Tuning a minibinder against a Pseudomonas DUF1934 protein

The target is a DUF1934 domain-containing protein from Pseudomonas: MRAHEACDGLKDKKTFIATKNGSPLFETDLITVDNQSTYIIIEGSYRLGFREGQSIRLVIDRSTPDGEQTFVPNQRLREVFYLSMAGKHYAKAGTFNSTLDNINLKYRLNFKLTFNTHAEDIEVDLVIP

The starting binder: VASSFQRAFLDALKKKHGDNSALIEALFERIEKASSEEEEEEAFRELIKTNRRFLDAWQAFFEYLAAQ

Predicted structure:
């Protein structure tokens, strides 16, 4: 009974895991999803309310085909930014893989994107069950 | 007890979202009474979950600080 209930609870939880250049950046369960008619806006926030707070926000077209694609700003995965005390930095290049269930509003995304410089690759793996 | 950083954010939030002053005041009181950072963080998390526009306010606050 308890193990079954724990599994049920876990399958309903959003996940958001970020790494920078292969090392842990942050992991959070504070994930907001804004389900607009043509776009989905997802933001994962870490240590909200503190100086070390960080967040990553993405906007993706609902029409984005499932599978792996090259990130091109203002297309499909339209924008991704990383926010910290140092400011807001937009992704410039990289790849992403997405699966968008627009009927059930369930999404899986992973991306590896370069911000500001080619040496700052941020990877995110997120699930909206 | 709220830090000076947290007070600056809450003051900025009141200016931008005066129509939610009761919610903001309740959040501030929770943070002032909190005995740990975990309790403070929970208060911020609940604010965002009840009204997502405060996440935009948080973003604007960080952009403002970065421009200082």
């Amino acid at each position: 009974m308890r193990a079954h209930e724990a599994c049920d609870g876990l399958k309903d939880k959003k996940t958001f895991i970020a790494t920078k250049n292969g090392s842990p950046l942050f992991e959070t369960d504070l994930i907001t999803v804004d389900n607009q008619s043509t776009y989905i806006i997802i933001e994962g926030s870490y240590r909200l309310g503190f100086r070390e707070g960080q967040s990553i926000r993405l906007v993706i077209d609902r029409s984005t085909p499932d599978g792996e694609q090259t990130f091109v700003p203002n297309q499909r995965l339209r924008e991704v930014f990383y926010l910290s005390m140092a400011g807001k930095h937009y992704a410039k290049a990289g790849t992403f893989n997405s699966t968008l269930d627009n009927i059930n509003l369930k999404y899986r995304l992973n991306f590896k994107l370069t911000f500001n410089t080619h040496a700052e690759d941020i990877e995110v793996d997120l699930v909206i069950p | 007890v709220a830090s000076s950083f947290q007070r600056a954010f809450l003051d900025a939030l009141k200016k931008k979202h005066g129509d939610n002053s009761a919610l903001i005041e309740a959040l501030f009181e929770r943070i002032e009474k909190a005995s740990s950072e975990e309790e403070e963080e929970e208060a911020f998390r609940e604010l965002i979950k009840t009204n997502r526009r405060f996440l935009d306010a948080w973003q604007a606050f960080f952009e403002y600080l970065a421009a200082q």

Every structure and outcome here comes from prediction, and nothing has been measured.

1. Problem: The binder's Phe5, in helix 1, rests against the target's Phe50, Arg51 and Met85, while Lys49, in helix 3, touches the target's Leu30. What do F5L and K49R do together? Solution: The design ranks better and becomes the running best, with both replacements carried forward. Leu5 keeps Phe50 and Arg51 but lets go of Met85, and Arg49 has no lasting partner. Elsewhere, the binder's Gln59 gains a hydrogen bond to the target's Ser55. The helices may settle more favorably, but neither replacement can take the credit alone.

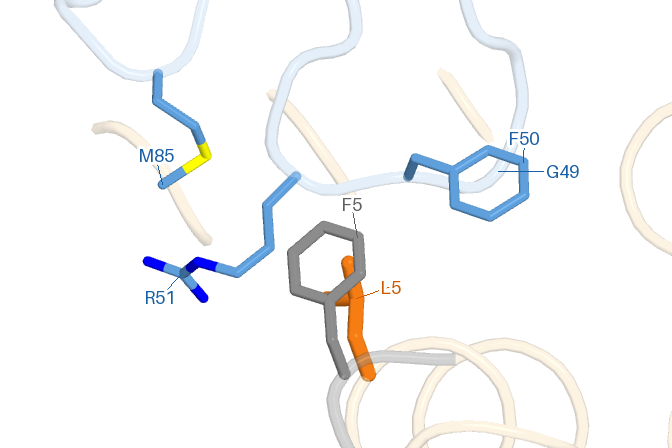
F5L, with the old side chain in gray, the new one in orange, and the target's Gly49, Phe50, Arg51 and Met85 in blue. In every panel, a dashed line is a polar contact in that particular model; the text follows the consensus of the predictions, so the two can differ.

2. Problem: Leu55, in the binder's helix 4, leans on Thr32 in a target strand. How does L55A fare? Solution: It ranks far worse and is dropped. Ala55 makes no consistent contact, probably because a lone methyl group cannot span the gap that leucine fills.

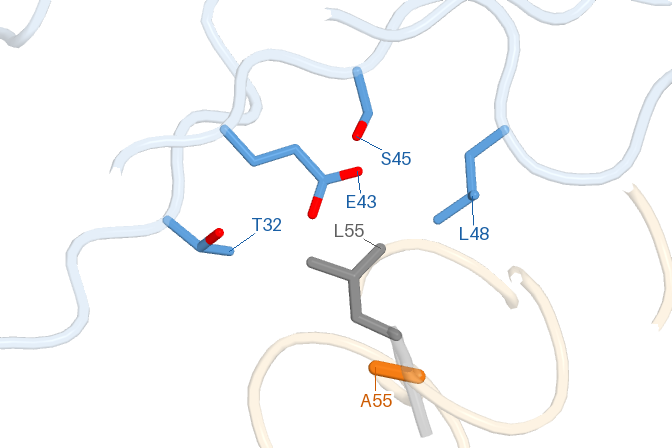
L55A beside the target's Thr32, Glu43, Ser45 and Leu48.

3. Problem: The binder's Glu41, in helix 3, touches the target's Phe50. Glu63, in helix 4, meets the target's Leu83 and forms a salt bridge with Lys88. What happens with E41D and E63D? Solution: The pair is predicted to weaken binding greatly and is discarded. The binder can no longer be placed reliably. Aspartate keeps the charge but has less reach and favors helices less, which could matter at either position.

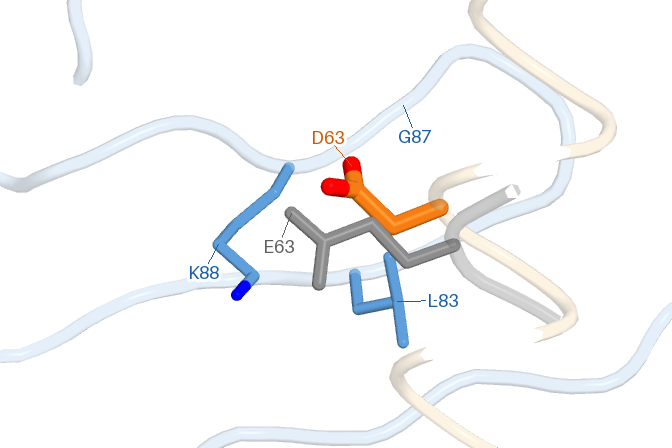
E63D near the target's Leu83, Gly87 and Lys88.

4. Problem: Phe44, in the binder's helix 3, covers the target's Leu48 and Gly49. Phe62, in helix 4, lies against the target's Arg51, Gly53, Leu83, Ser84 and Met85. How do F44I and F62Y compare? Solution: The variant ranks far lower, so the running best stands. Tyr62 hydrogen-bonds to the target backbone at Arg47, Gly49 and Phe50, but Ile44 only grazes that loop and the binder's Leu5 loses Phe50 and Arg51. New hydrogen bonds apparently do not repay the lost nonpolar contact, though the blame cannot be divided.

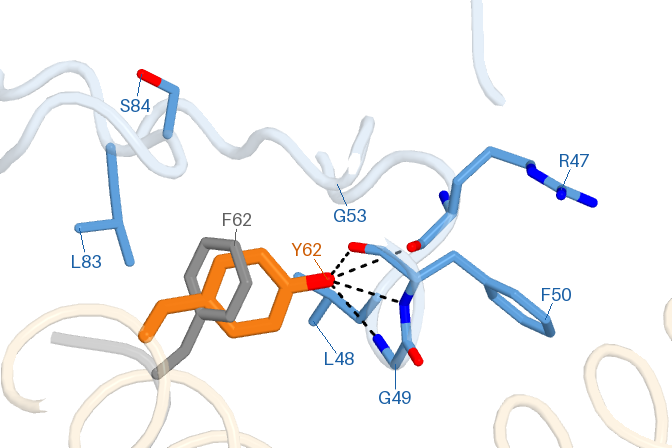
F62Y among the target's Arg47 to Phe50, Gly53, Leu83 and Ser84.

5. Problem: What does L55H do where the binder's leucine meets the target's Thr32? Solution: It is predicted to bind far worse and is left behind. His55 still reaches Thr32, while the binder's Gln59 loses its hydrogen bond to the target's Ser55. Taken with the alanine result, this suggests that the site needs leucine's nonpolar bulk and shape, which a flat, polar ring does not supply.

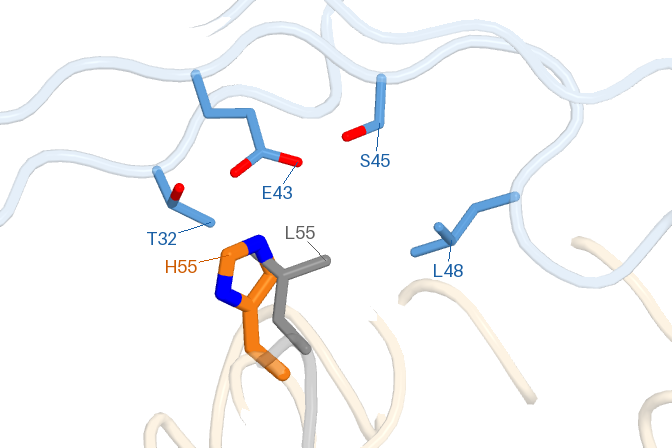
L55H next to the target's Thr32, Glu43, Ser45 and Leu48.

6. Problem: The binder's Glu37, in helix 3, pairs with the target's Arg47 and touches Phe50, while Phe62 sits by the target's Leu83 to Met85. What comes of E37T with F62W? Solution: The design ranks far worse, and neither replacement stays. Thr37 keeps Phe50 but cannot form the salt bridge. Trp62 loses the target's Gly53, and the binder's Ala66 slips off Met85. The missing charge, the larger ring or both could be responsible.

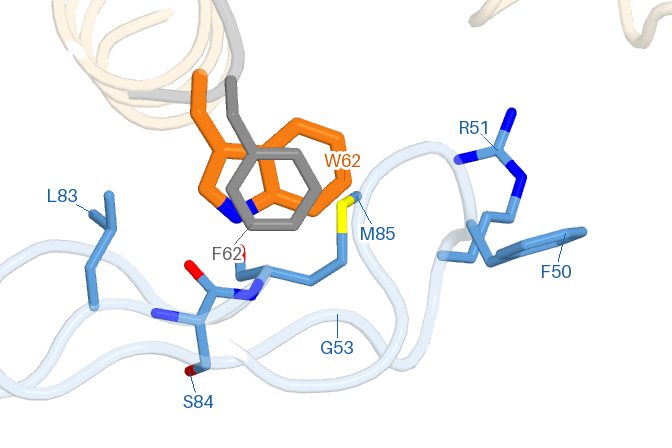
F62W with the target's Phe50, Arg51, Gly53 and Leu83 to Met85.

7. Problem: Arg45, in the binder's helix 3, forms a salt bridge with the target's Asp29 and touches Leu30. Arg52, in helix 4, bonds to the target's Thr32 and Asp34 but lies near the like-charged Arg57. What is the effect of R45S and R52P? Solution: The ranking is about the same, and the running best is kept. Ser45 retains Leu30, Pro52 has no regular partner, and the binder's Arg49 takes over Asp29. That handover, plus relief from charge repulsion, may offset the lost bonds.

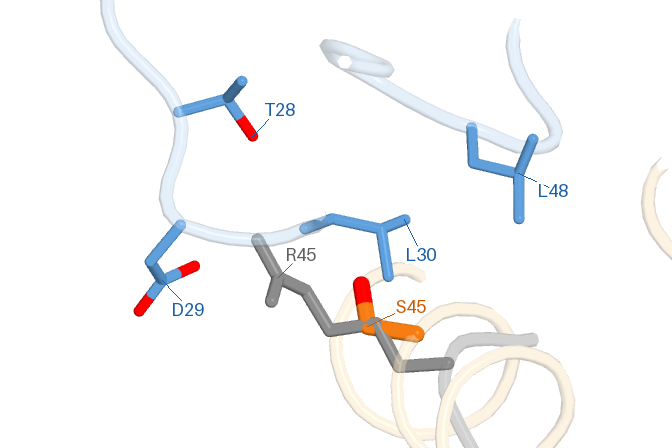
R45S facing the target's Thr28, Asp29, Leu30 and Leu48.

8. Problem: Gln6, in the binder's helix 1, hydrogen-bonds to the backbone of the target's Gly49. How does Q6I fare? Solution: It is predicted to improve binding and joins F5L and K49R in the running best. Ile6 nestles against Gly49 and Phe50. The backbones of Leu5 and Ile6 now bond to Gly49, and the binder's Ser3 bonds backbone to backbone with the target's Arg51, while Ser4 meets Phe50. Some helix 4 contacts fade, but the branched, nonpolar side chain seems to help the binder's N-terminus lie along this loop.

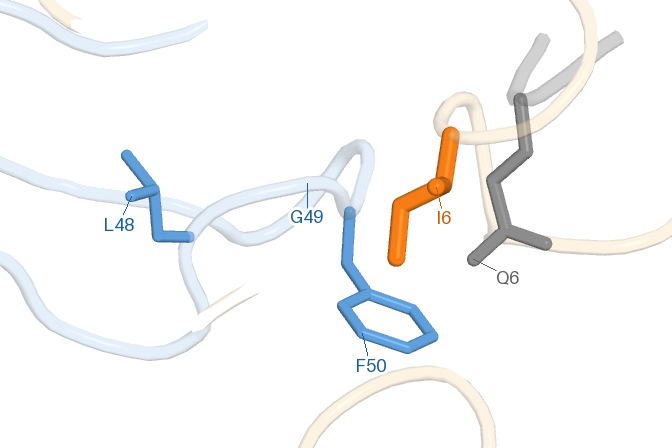
Q6I against the target's Leu48, Gly49 and Phe50.

9. Problem: The binder's Leu5 touches the target's Phe50 and Arg51 and bonds to the Gly49 backbone. Ile48, in helix 3, contacts the target's Leu48. What do L5K and I48Q bring? Solution: They are predicted to impair binding severely and are rejected. No dependable arrangement of the complex emerges. Both put polar groups into nonpolar contacts, and lysine would bring positive charge near Arg51, so either could be at fault.

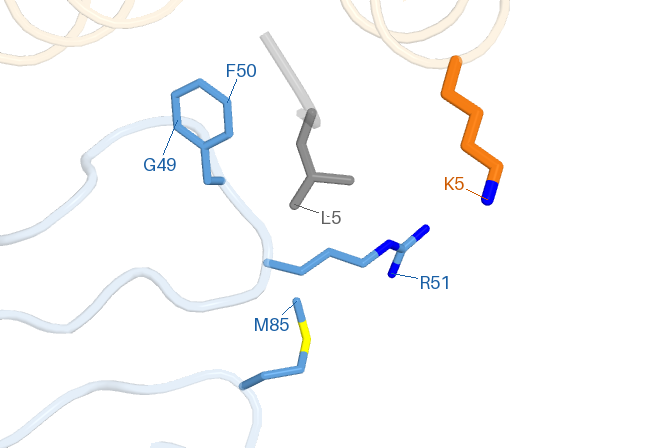
L5K laid onto the earlier design's pose, with the target's Gly49, Phe50, Arg51 and Met85.

10. Problem: The binder's Glu41 now pairs with the target's Arg47 as well as touching Phe50. Gln59, in helix 4, hydrogen-bonds to the target's Glu43 and Arg57 and contacts Leu83. What follows from E41D and Q59I? Solution: This variant ranks lower and is set aside. Asp41 keeps only Phe50, while Ile59 touches Glu43 and Leu83 without hydrogen bonding. Both give up polar links to charged partners, a plausible shared cost.

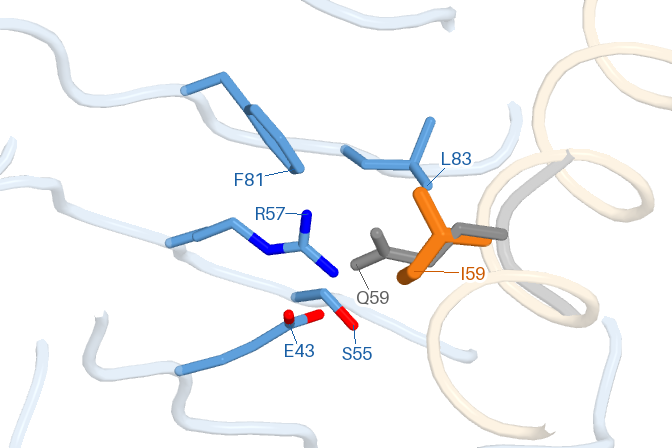
Q59I near the target's Glu43, Ser55, Arg57, Phe81 and Leu83.

11. Problem: The binder's Arg45 engages the target's Asp29 and Leu30, and Trp58, in helix 4, covers the target's Leu48 and Gly49. How do R45E and W58I rank? Solution: Far worse, so both are dropped. The binder's position becomes uncertain. Glutamate may repel Asp29, and isoleucine offers the loop much less surface than tryptophan.

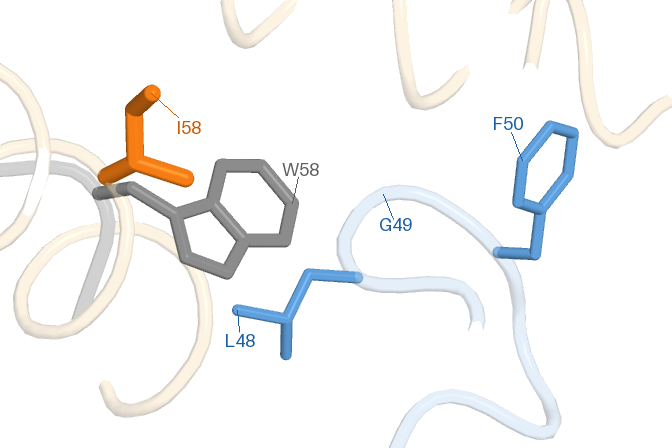
W58I beside the target's Leu48, Gly49 and Phe50.

12. Problem: What if the binder's Arg45, the partner of the target's Asp29, becomes uncharged, with R45S accompanying W58I over the target's Leu48 and Gly49? Solution: Predicted binding is again far weaker, and the running best holds. The placement remains unreliable even without an added negative charge. Since R45S is tolerated in trial 7, in a different setting, losing Trp58 is the likelier cause.

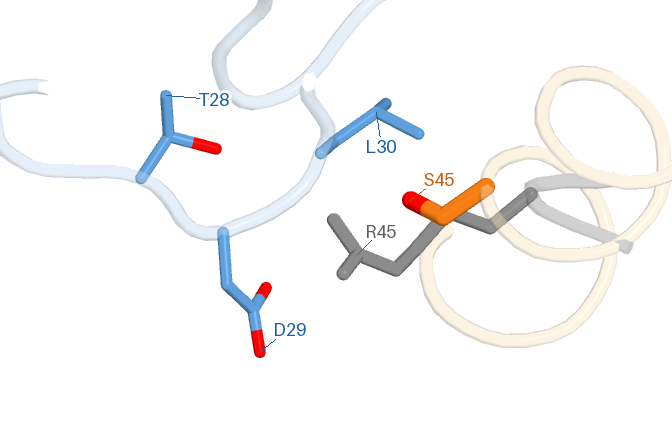
R45S by the target's Thr28, Asp29 and Leu30.

13. Problem: The binder's Ile6 sits on the target's Gly49 and Phe50, and Phe62 on Leu83, Ser84 and Met85. What do I6Q and F62Y do? Solution: The design ranks far lower and is not kept. Gln6 bonds to Gly49 and Tyr62 to the Phe50 backbone, but the binder's Ser3, Ser4 and Leu5 lose the links gained in trial 8. Undoing Q6I probably explains part of the fall, and tyrosine may add to it.

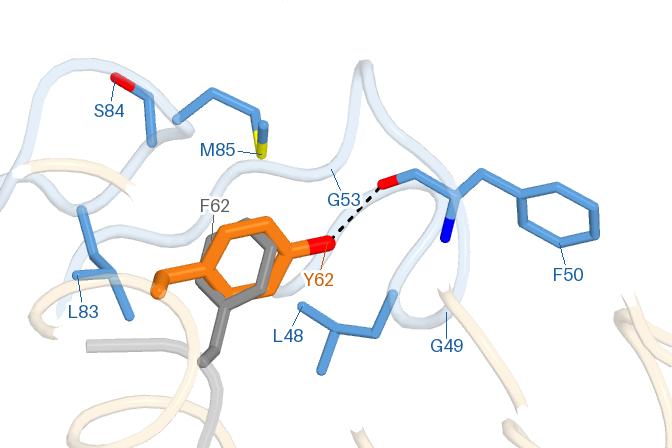
F62Y with the target's Leu48 to Phe50, Gly53 and Leu83 to Met85.

14. Problem: The binder's Ile6 holds the target's Gly49 and Phe50, while Arg52 pairs with the target's Asp34. How do I6L and R52N fare? Solution: They are predicted to weaken binding and are discarded. Leu6 touches only Gly49, the N-terminal backbone bonds disappear, and Asn52 merely brushes the target's Thr32 to Asp34. Since trial 7 tolerates losing Arg52, suspicion leans toward position 6, where isoleucine's branching near the backbone may matter.

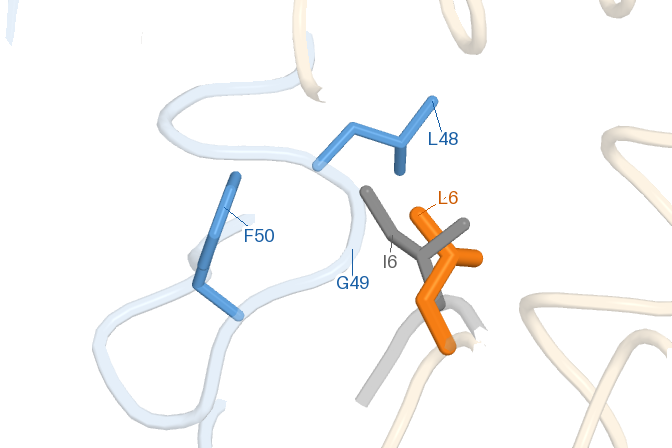
I6L next to the target's Leu48, Gly49 and Phe50.

15. Problem: Lys15, in the binder's helix 1, has no regular partner on the target. What does K15R do? Solution: The ranking is essentially unchanged, and lysine stays. Arg15 also finds no partner, as might be expected of a like-for-like replacement away from the interface.

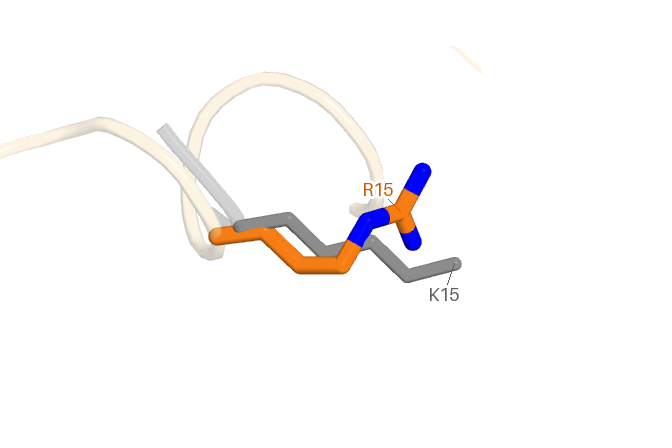
K15R, with no target residue near enough to draw.

16. Problem: Glu40, in the binder's helix 3, just skims the target's Phe50. What is the effect of E40Q? Solution: It ranks worse and is dropped. Gln40 skims Phe50 too, so the local contacts do not explain the result. The effect may be indirect: the binder's Ser3 shifts from the target's Arg51 to Gly49 and Phe50, Ser4 leaves Phe50, and Leu5 loses its backbone bond.

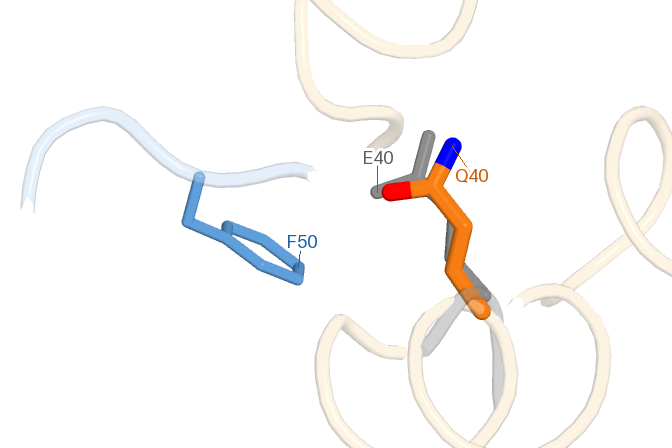
E40Q near the target's Phe50.

17. Problem: The binder's Glu63 touches the target's Leu83 and forms a salt bridge with Lys88. How does E63V compare? Solution: Predicted binding is about level, and the running best keeps glutamate. Val63 retains Leu83 and gives up Lys88. The salt bridge therefore looks dispensable, and lost pairing here seems unlikely to explain trial 3.

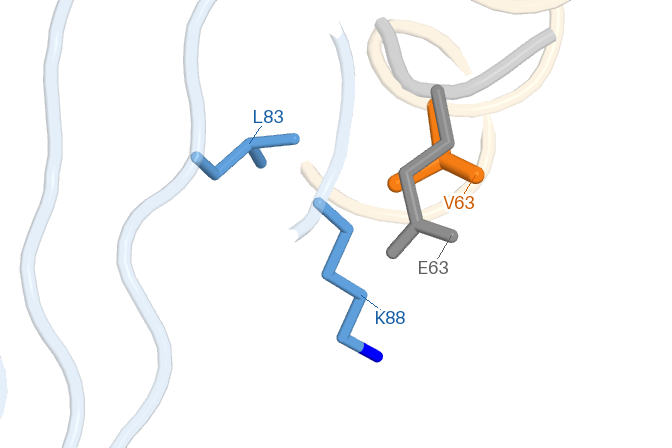
E63V beside the target's Leu83 and Lys88.

18. Problem: The binder's Leu5 rests on the target's Phe50 and Arg51 and bonds to Gly49. What happens with L5F? Solution: It ranks about the same, so leucine remains. Phe5 makes the same contacts, although Ile6 loses its backbone bond to Gly49. Either nonpolar residue seems to fit, which cautions against crediting F5L alone for trial 1.

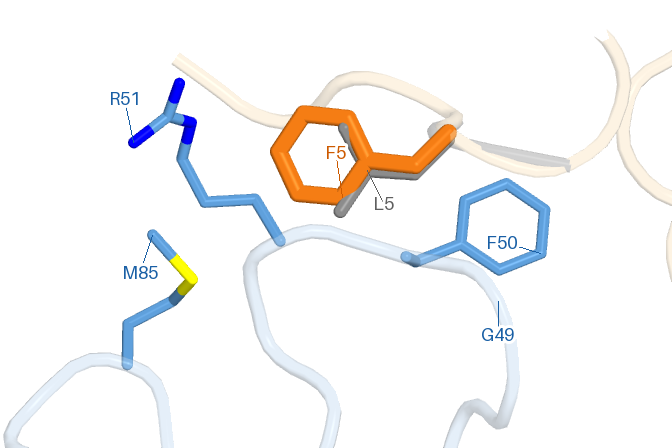
L5F with the target's Gly49, Phe50, Arg51 and Met85.

The best design overall comes from trial 8 and carries F5L, Q6I and K49R. It ranks far better than the start, and its interface is predicted with confidence.

Its sequence: VASSLIRAFLDALKKKHGDNSALIEALFERIEKASSEEEEEEAFRELIRTNRRFLDAWQAFFEYLAAQ

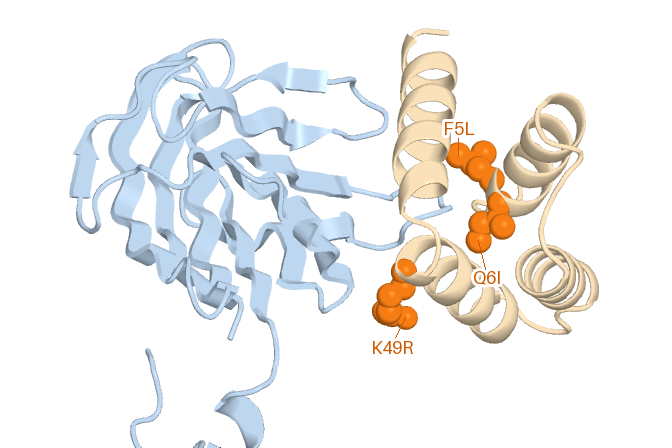
The final complex, with the target in pale blue, the binder in pale orange and the side chains that differ from the start as orange spheres.

So what does this target want? The predictions favor nonpolar cover for its loop from Leu48 to Arg51. On the binder, that means isoleucine at 6, leucine or phenylalanine at 5, and an N-terminal backbone close enough to hydrogen-bond to the loop. Phe44, Ile48 and Trp58 complete the cover, and Phe62 meets the target's Leu83 to Met85, though these four are only ever replaced in paired trials. Position 55 favors leucine against the target's Thr32.

Around that core, the predictions favor keeping the binder's Glu37 and Glu41 for the target's Arg47, and Gln59 for its Glu43 and Arg57, again on paired evidence. Glu40 is also worth keeping. The salt bridge from the binder's Glu63 appears optional, as do those from Arg45 and Arg52 when Arg49 can step in. Avoid alanine or histidine at 55, and be wary of polar residues at 5, 6 or 48, smaller ones at 44 or 58, and tyrosine or tryptophan at 62.